Antibody mutations at the interface with D-alanine--poly(phosphoribitol) ligase subunit 2

The target was D-alanine--poly(phosphoribitol) ligase subunit 2 from a Lachnospiraceae bacterium: MKKMKQVHLEDITRLLKEIQPLGNYEKDTPLYESGYVDSLTIFGRVLPELEKTYGIKVEPPELIPENFETPAAILKYLECKLS

The starting antibody Fv, numbered sequentially along its heavy (H:) and light (L:) chains, was: VH: QVQLQESGAELVRPGASVKLSCKASGYTSTSYIANWVKQRPGQGLEWIGNIKQSSGKANYNQKFKDKATLTVDKSSNTAYIQLSSPTSEDSAVYYCTRAFLVLYYWGQGTTLTVSA VL: DIQLTQSPALMSASPGEKVTMTCSASSSVNEVYWYQQKPRSSPKPWIYLQSNLYSGVPARFSGSGSGTSYSLTISSMEAEDAATYYCQQSSLSSSTFGGGTKLELK

Structure prediction before any mutation:
Amino acid sequence: MKKMKQVHLEDITRLLKEIQPLGNYEKDTPLYESGYVDSLTIFGRVLPELEKTYGIKVEPPELIPENFETPAAILKYLECKLS
Amino acid sequence: QVQLQESGAELVRPGASVKLSCKASGYTSTSYIANWVKQRPGQGLEWIGNIKQSSGKANYNQKFKDKATLTVDKSSNTAYIQLSSPTSEDSAVYYCTRAFLVLYYWGQGTTLTVSA
Amino acid sequence: DIQLTQSPALMSASPGEKVTMTCSASSSVNEVYWYQQKPRSSPKPWIYLQSNLYSGVPARFSGSGSGTSYSLTISSMEAEDAATYYCQQSSLSSSTFGGGTKLELK
């Protein structure tokens, strides 16, 4: 049975810090334009960990700023996918 | 859905100031990066530079550093390129894009003709 | 600055033929994209991050490569595939396009 996992902002910022330690991640930190998280990092590191941890599939058209521009956006996106 | 509307075709004399525009709609985020790309008739694509919508910071291809100036107006979600001292070498289609991660949205292009 | 060299500049293929074109970088790159452009049209995003197809791109297309060497392959040429294909390397601070490969229907 799929394990239902609640998502907290801290889970997301901790993951980002593990992947790119040079960034300072708060709820509204811009991820792409800051240079902390580029396209290769999203596809090679962030998405695989999110998909594994939460049992979801992220489709490329969902990689819009409203879903991925900040840790808060990612949190909201995950809450939607898991509900 | 994201839509880009570039300004209309222009015919200018050498040396006349030229400023092209690219208005985006369908999003409110400032996280998109605006790019400008040149294509001369029958030739390939050349990246001119980009500009961060949020900060107005631009990066330039060294070839265009003294030719192009990129600006943005956040309130109207519009990116601009200004070409200094246009010559016939600047006659081309100019495309604008908006990029976020792997997403690239392209405008229809603006044809600039600089009379000889 | 990183330079991208596409080969061949011009090629033709009959329906059903396998097509392969290349994109070589002057130094190692991390993000390579491909675009399809037809006459009087904007370039269309085709392949992202070396090997991934954008939505709506036919499955007969594939991309591969790493470091300085990248390719686009069409497993079986169709008439609608006649176009010019551009590779691009991209980062937040810089980008370069290749010179293009024009693919014609034979």
């Amino acid at each position: 049975m799929k394990k239902m996992k609640q998502v907290h902002l801290e889970d997301i910022t901790r993951l980002l810090k593990e992947i790119q330690p040079l960034g300072n991640y708060e709820k509204d930190t811009p991820l792409y334009e800051s240079g902390y998280v580029d396209s290769l990092t999203i596809f090679g590191r962030v998405l695989p960990e999110l998909e594994k941890t939460y049992g979801i599939k992220v489709e490329p058209p969902e990689l819009i700023p409203e879903n991925f521009e900040t840790p808060a956006a990612i949190l909201k996106y995950l809450e939607c996918k898991l509900s | 859905q994201v839509q880009l509307q570039e300004s209309g075709a222009e015919l200018v004399r050498p040396g006349a100031s030229v400023k092209l525009s690219c208005k985006a709609s369908g999003y409110t985020s400032t996280s998109y990066i605006a790019n400008w790309v040149k294509q001369r008739p029958g030739q390939g694509l050349e990246w001119i530079g980009n500009i961060k919508q949020s900060s107005g910071k631009a990066n330039y291809n060294q070839k265009f550093k003294d030719k192009a100036t990129l600006t943005v107006d956040k309130s109207s979600n519009t990116a601009y390129i200004q070409l200094s001292s246009p010559t016939s070498e600047d006659s081309a289609v100019y495309y604008c894009t908006r990029a976020f991660l792997v997403l690239y949205y392209w405008g229809q292009g603006t044809t600039l003709t600089v009379s000889a | 600055d990183i330079q991208l060299t596409q080969s061949p500049a011009l090629m033709s293929a009959s329906p059903g033929e396998k097509v392969t074109m290349t994109c070589s970088a002057s130094s190692s790159v991390n993000e390579v994209y491909w675009y399809q452009q037809k006459p009087r049209s904007s370039p269309k995003p085709w392949i992202y991050l070396q090997s991934n197809l954008y939505s709506g791109v036919p499955a007969r297309f594939s991309g591969s490569g790493s470091g300085t060497s990248y390719s686009l392959t069409i497993s079986s040429m169709e008439a609608e595939d006649a176009a010019t294909y551009y590779c691009q390397q991209s980062s937040l601070s810089s980008s370069t396009f290749g010179g293009g490969t024009k693919l014609e229907l034979k």

All structures and changes in binding were computed, and none was measured experimentally.

The first candidate, H:T30R with H:L101I, was disfavored by the calculation. H:L101 had rested against target Y32 and I42 (target residues carry no prefix), with its backbone hydrogen-bonded to S39. Isoleucine kept these contacts and reached L63, but neighboring H:V102 lost F43, perhaps because the β-branched side chain shifted the loop. H:R30, like the threonine, only grazed E33. The starting design remained the template.

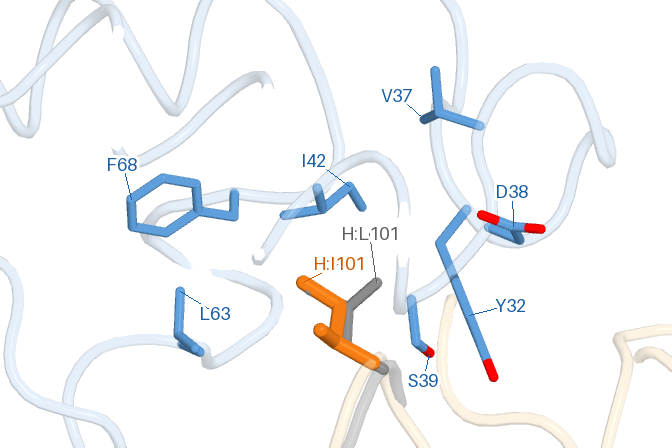
H:L101I beside target Y32, S39, I42 and L63, with the old side chain gray, the new one orange and target residues blue. These views use one predicted model apiece and draw its polar contacts as dashes; the description keeps to bonds found in a majority of the models.

H:Y32N with L:L92F was predicted to be strongly deleterious. H:Y32 had covered P65, and L:L92 had lain against target Y32 and G35. The mutant could not be placed reliably on the target, so there were no new contacts to interpret.

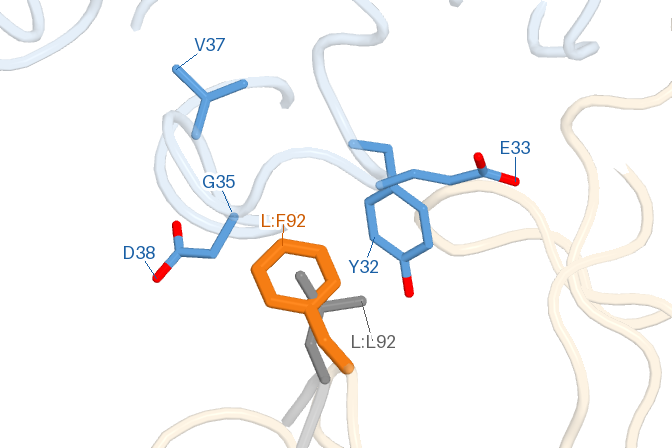
L:L92F with target Y32, E33 and G35.

The calculation favored H:K52L with H:L101W. The tryptophan retained target Y32 and I42, extended to L31, V37, D38 and F68, and hydrogen-bonded to the V37 backbone. An indole probably suited this site by offering both a broad nonpolar face and an NH donor. H:L52 stayed against E33 without the lysine's hydrogen bond, while the H:Q53 backbone gained one to that glutamate. Both mutations entered the template, their separate contributions unresolved.

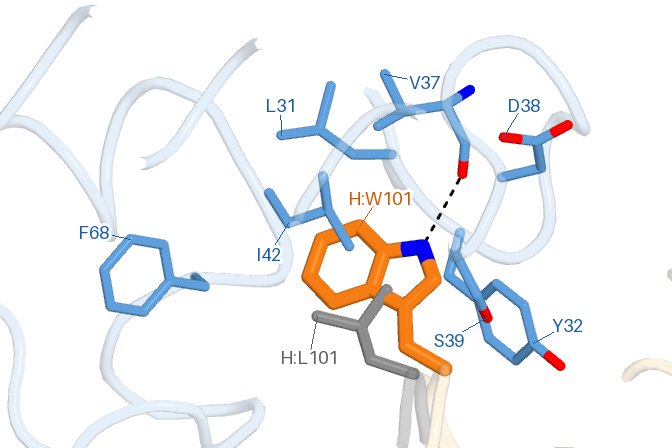
H:L101W among target L31, Y32, V37, I42 and F68.

Combining H:S29N, H:A99S and H:F100V was strongly disfavored. H:S29 had touched P65 and hydrogen-bonded to E69, whereas asparagine only brushed that helix. H:V100 kept target Y32 and P65 but fell short of I64, F68 and E69, which the phenyl ring had reached. H:S99 was as peripheral as the alanine, so a looser hold around P65 and E69 was the likely cause.

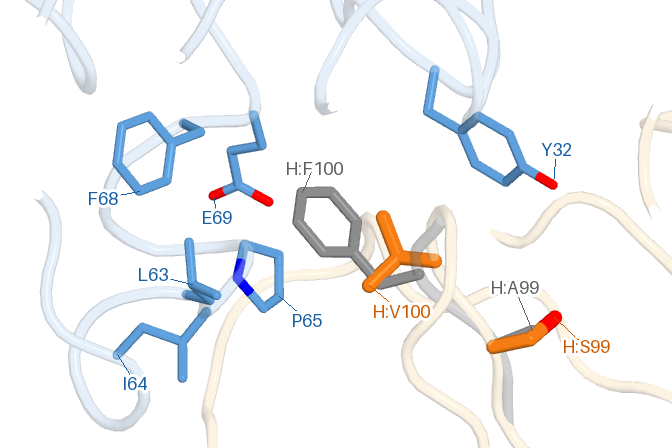
H:F100V and H:A99S near target Y32, I64, P65 and F68.

H:S29L with the reversion H:W101L was also predicted to be strongly deleterious. H:L29 made no lasting contact, giving up P65 and E69. H:L101 recovered its backbone hydrogen bond to S39 but surrendered L31, V37, D38 and F68. Hydrogen bonds regained by H:V102 and L:E31 apparently could not offset these losses.

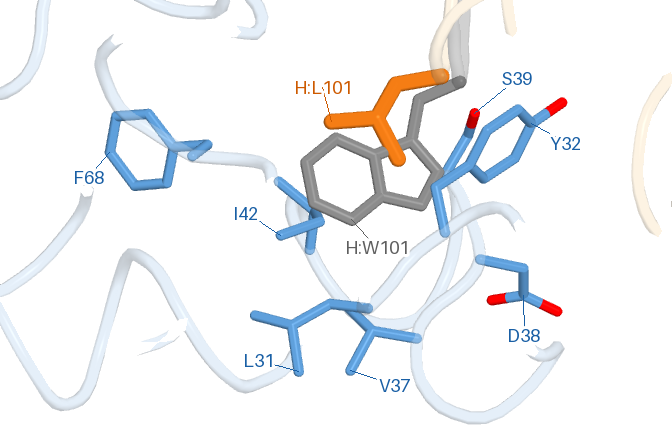
H:W101L among target L31, V37, S39 and F68.

H:I33T with L:N30K was predicted to be beneficial. The lysine preserved the asparagine's contact with L40 and added a salt bridge to D38, plausibly easing the repulsion between D38 and nearby L:E31. The smaller, more polar H:T33 stayed against target Y32 but released E33. Either mutation could have helped, and the template took both.

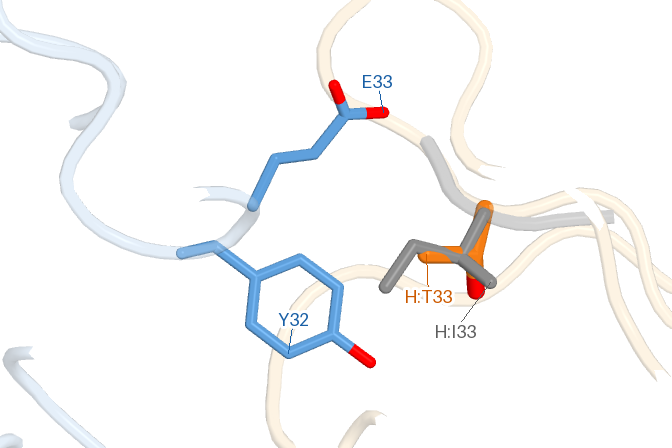
H:I33T beside target Y32 and E33.

The calculation strongly disfavored the combination of H:Y32P, H:T33S and L:L49V. Each shortened a contacting side chain: H:P32 scarcely reached P65, H:S33 drew back from target Y32, and L:V49 kept L40 and F43 but lost S39. The D38 salt bridge also disappeared. The interface seemed to have thinned in several places at once.

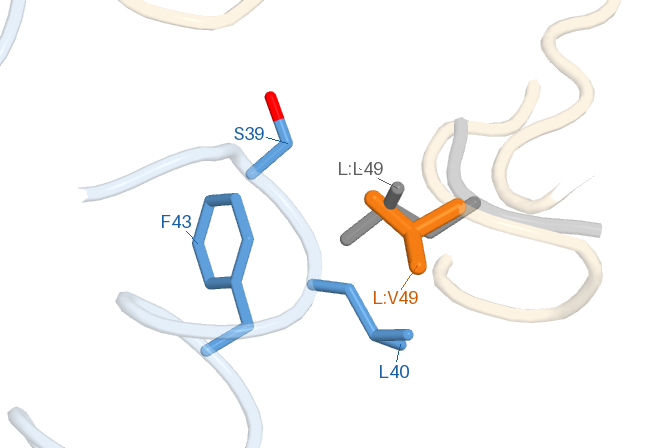
L:L49V beside target S39, L40 and F43.

A candidate carrying H:T30Q, H:S31E and H:Q53M was predicted to be strongly deleterious. H:S31 had hydrogen-bonded to E69. Glutamate lost that bond and put a negative charge between E69 and E33, where repulsion was likely. Neither H:Q30 nor H:M53 engaged the target consistently, and both the H:Q53 backbone bond to E33 and the D38 salt bridge were lost.

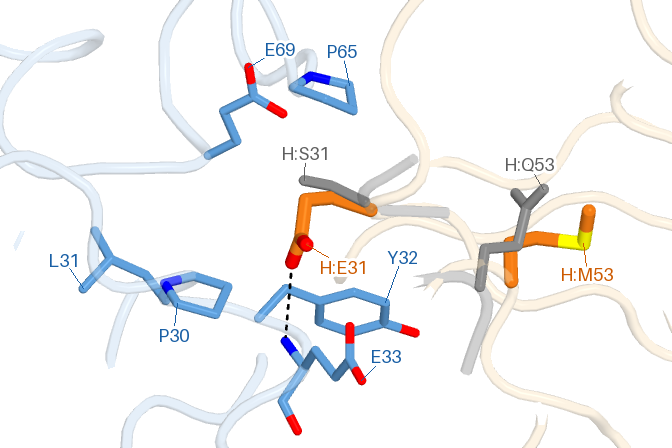
H:S31E and H:Q53M near target E33, P65 and E69.

H:Q53P with H:A99I was disfavored. Proline lay against E33, but the backbone hydrogen bond was gone, consistent with its lack of an amide NH. H:I99, like alanine, only skimmed target Y32, which made the proline the likelier cause.

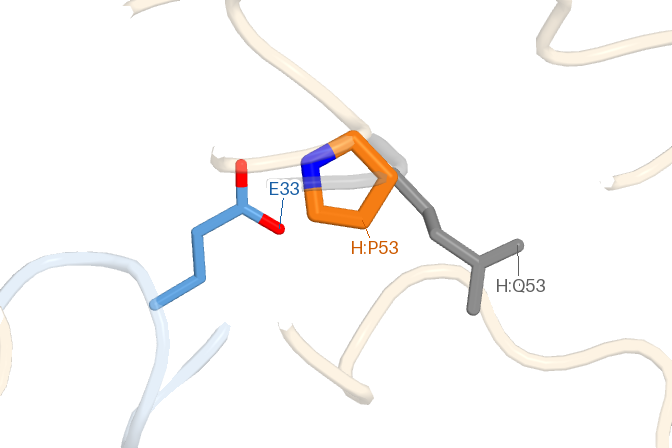
H:Q53P beside target E33.

For H:S29Y with L:L92W, the predicted effect was strongly deleterious. The tyrosine met P65 and E66 but did not reproduce the serine's hydrogen bond to E69. Where leucine had leaned on target Y32 and E33, L:W92 contacted E33 and G35 and hydrogen-bonded to the target Y32 backbone. The new contacts may have been outweighed by the missing E69 bond or by the difficulty of accommodating larger rings.

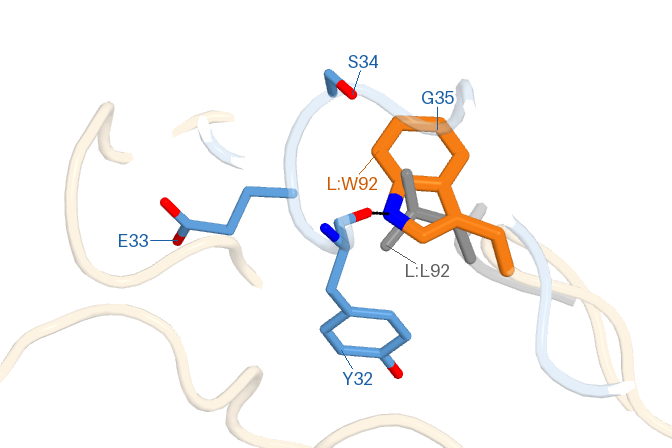
L:L92W beside target Y32, E33 and G35.

Together, H:Y32V, H:Q53H and H:L103M were disfavored by the calculation. Valine hardly reached P65, which the tyrosine had covered, and H:S31 slipped off that proline too. H:H53 lost the backbone bond to E33, while H:M103 remained as marginal as the leucine. A new hydrogen bond from H:T33 to target Y32 apparently did not compensate, and the D38 salt bridge was absent.

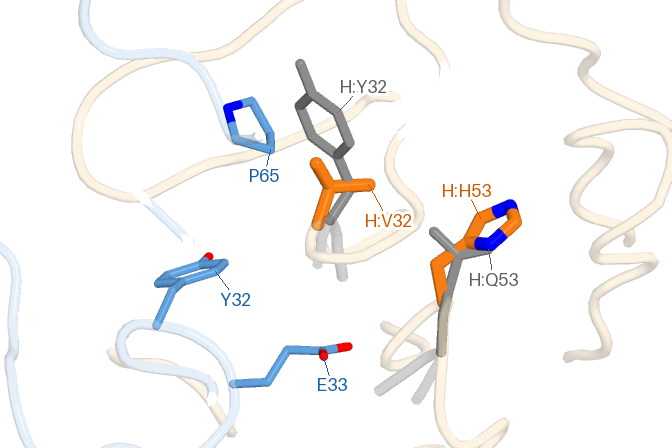
H:Y32V and H:Q53H near target Y32, E33 and P65.

Adding H:A58T to the reversions H:T33I and H:W101L was predicted to be deleterious. H:I33 contacted target Y32 as threonine had, and neither residue at H:58 engaged the target. H:L101 withdrew to target Y32 and I42, trading the V37 hydrogen bond for one to S39, and the D38 salt bridge was lost. This again suggested that leucine underfilled the site occupied by the indole.

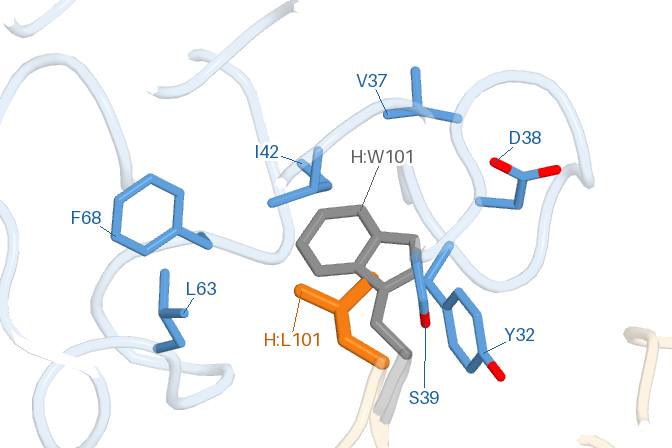
H:W101L among target Y32, V37, I42, L63 and F68.

H:S29N with L:Y48V was strongly disfavored. Asparagine again failed to replace the serine's contacts with P65 and E69. In the light-chain framework, tyrosine had rested against F43, and valine no longer reached it. The candidate thus lost a hydrogen bond and an aromatic contact at separate sites, and either could have been costly.

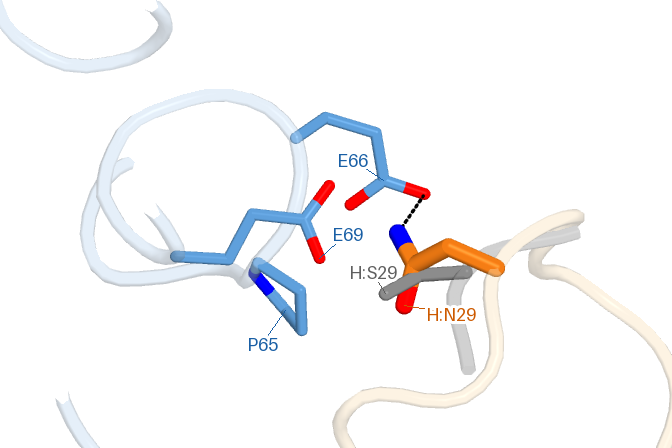
H:S29N near target P65, E66 and E69.

The calculation disfavored H:S31T with H:V102A. Locally, little explained this: threonine kept the E69 hydrogen bond and added target Y32, while alanine kept F43 and gained a backbone bond to S39. The cost may have been indirect, since H:W101 lost L63, L:E31 eased off S39 and L:K30 lost its salt bridge.

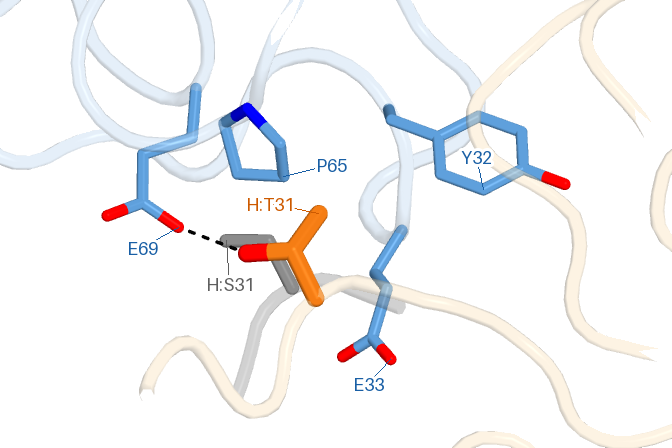
H:S31T beside target Y32, P65 and E69.

The combination of H:A99I, H:V102I and H:Y104Q was predicted to be beneficial and became the template. The contacts offered no clear reason. H:I99 still only grazed target Y32, H:I102 touched F43 more lightly than valine had, and neither residue at H:104 held a contact. H:L103 regained I64, so the CDR-H3 loop may have settled differently. The D38 salt bridge was lost here too, making it a doubtful explanation for earlier setbacks.

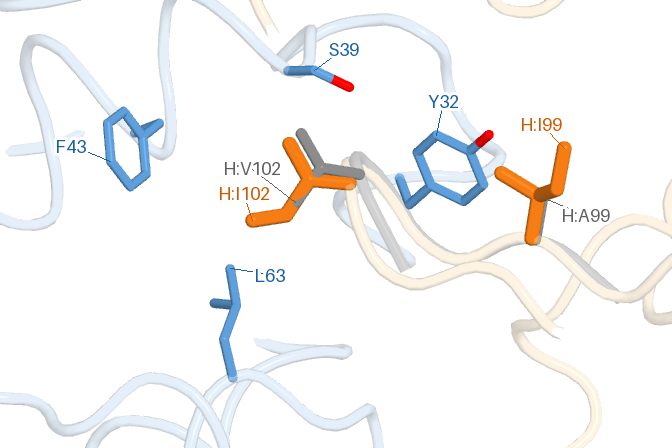
H:V102I and H:A99I near target Y32, S39, F43 and L63.

Introducing H:S31W, H:S54K and H:I102Q was strongly disfavored. The antibody shifted on the target, with H:W31 reaching target Y32, S39 and I42 and H:Q102 settling against F43. The E69 hydrogen bonds from H:S29 and H:S31 vanished, H:S29 and H:Y32 left P65, and H:K54 touched E33 without the serine's hydrogen bonds. The indole was probably too large for the space serine had occupied.

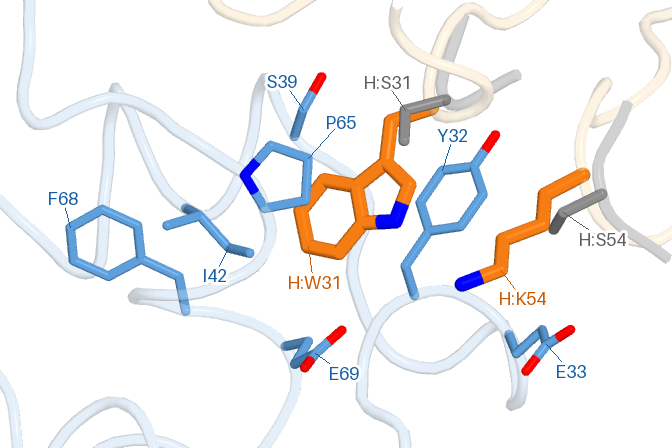
H:S31W and H:S54K near target Y32, E33, P65 and E69, with the old binder superposed on the new pose.

H:Y32F with H:F100Y was predicted to be deleterious. H:F32 covered P65 as tyrosine had. H:Y100 hydrogen-bonded to the backbone of F68 and E69 but gave up the phenylalanine's packing against those residues and L63. The added hydroxyl may have fitted poorly in this largely nonpolar site, although a cost from removing the one at H:32 could not be excluded.

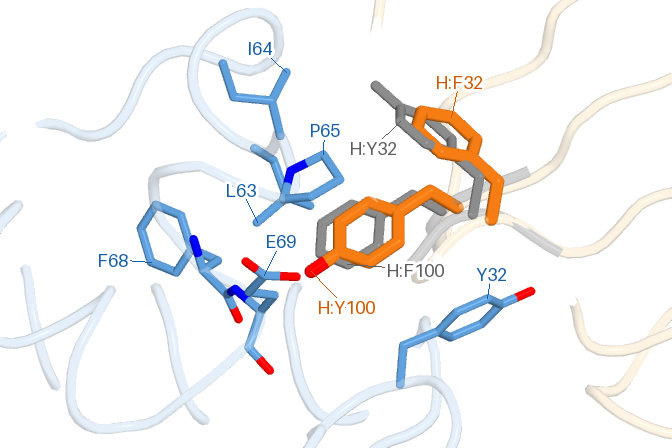
H:F100Y and H:Y32F near target L63, P65, F68 and E69.

The best design carried H:I33T, H:K52L, H:A99I, H:L101W, H:V102I, H:Y104Q and L:N30K. The calculation strongly favored it over the start and modelled its interface with confidence. Its sequence was: VH: QVQLQESGAELVRPGASVKLSCKASGYTSTSYTANWVKQRPGQGLEWIGNILQSSGKANYNQKFKDKATLTVDKSSNTAYIQLSSPTSEDSAVYYCTRIFWILQYWGQGTTLTVSA VL: DIQLTQSPALMSASPGEKVTMTCSASSSVKEVYWYQQKPRSSPKPWIYLQSNLYSGVPARFSGSGSGTSYSLTISSMEAEDAATYYCQQSSLSSSTFGGGTKLELK

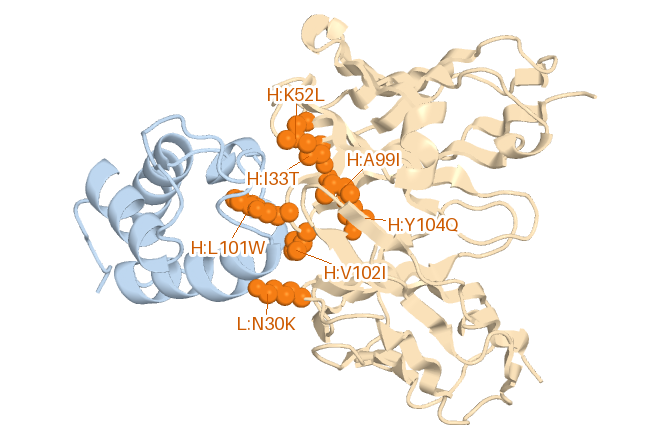
The final complex, with the target pale blue, the binder pale orange and side chains that differ from the start as orange spheres.

Overall, the predictions favored an aromatic core in CDR-H3, although mutations always came in groups and preferences at single positions remained inferences. Phenylalanine at H:100 spanned target Y32 and the surface from L63 to E69. Tryptophan at H:101 filled the site lined by target L31, Y32, I42 and F68 and bonded to the V37 backbone. Around them, the favored designs kept tyrosine at H:32 against P65, L:Y48 and L:L49 against F43, and H:T33 and L:L92 against target Y32.

At the acidic residues, the predictions favored small hydrogen-bond donors: serines at H:29 and H:31 for E69, and H:S54 with the H:Q53 backbone for E33. L:E31 bonded to the backbone of S39 and L40, and lysine at L:30 suited the area near D38, though its salt bridge appeared dispensable. The calculation disfavored candidates that enlarged those serines, put an acid between E33 and E69, placed proline at H:53, added a hydroxyl at H:100 or replaced the contacting aromatics with smaller side chains, even when new contacts formed elsewhere.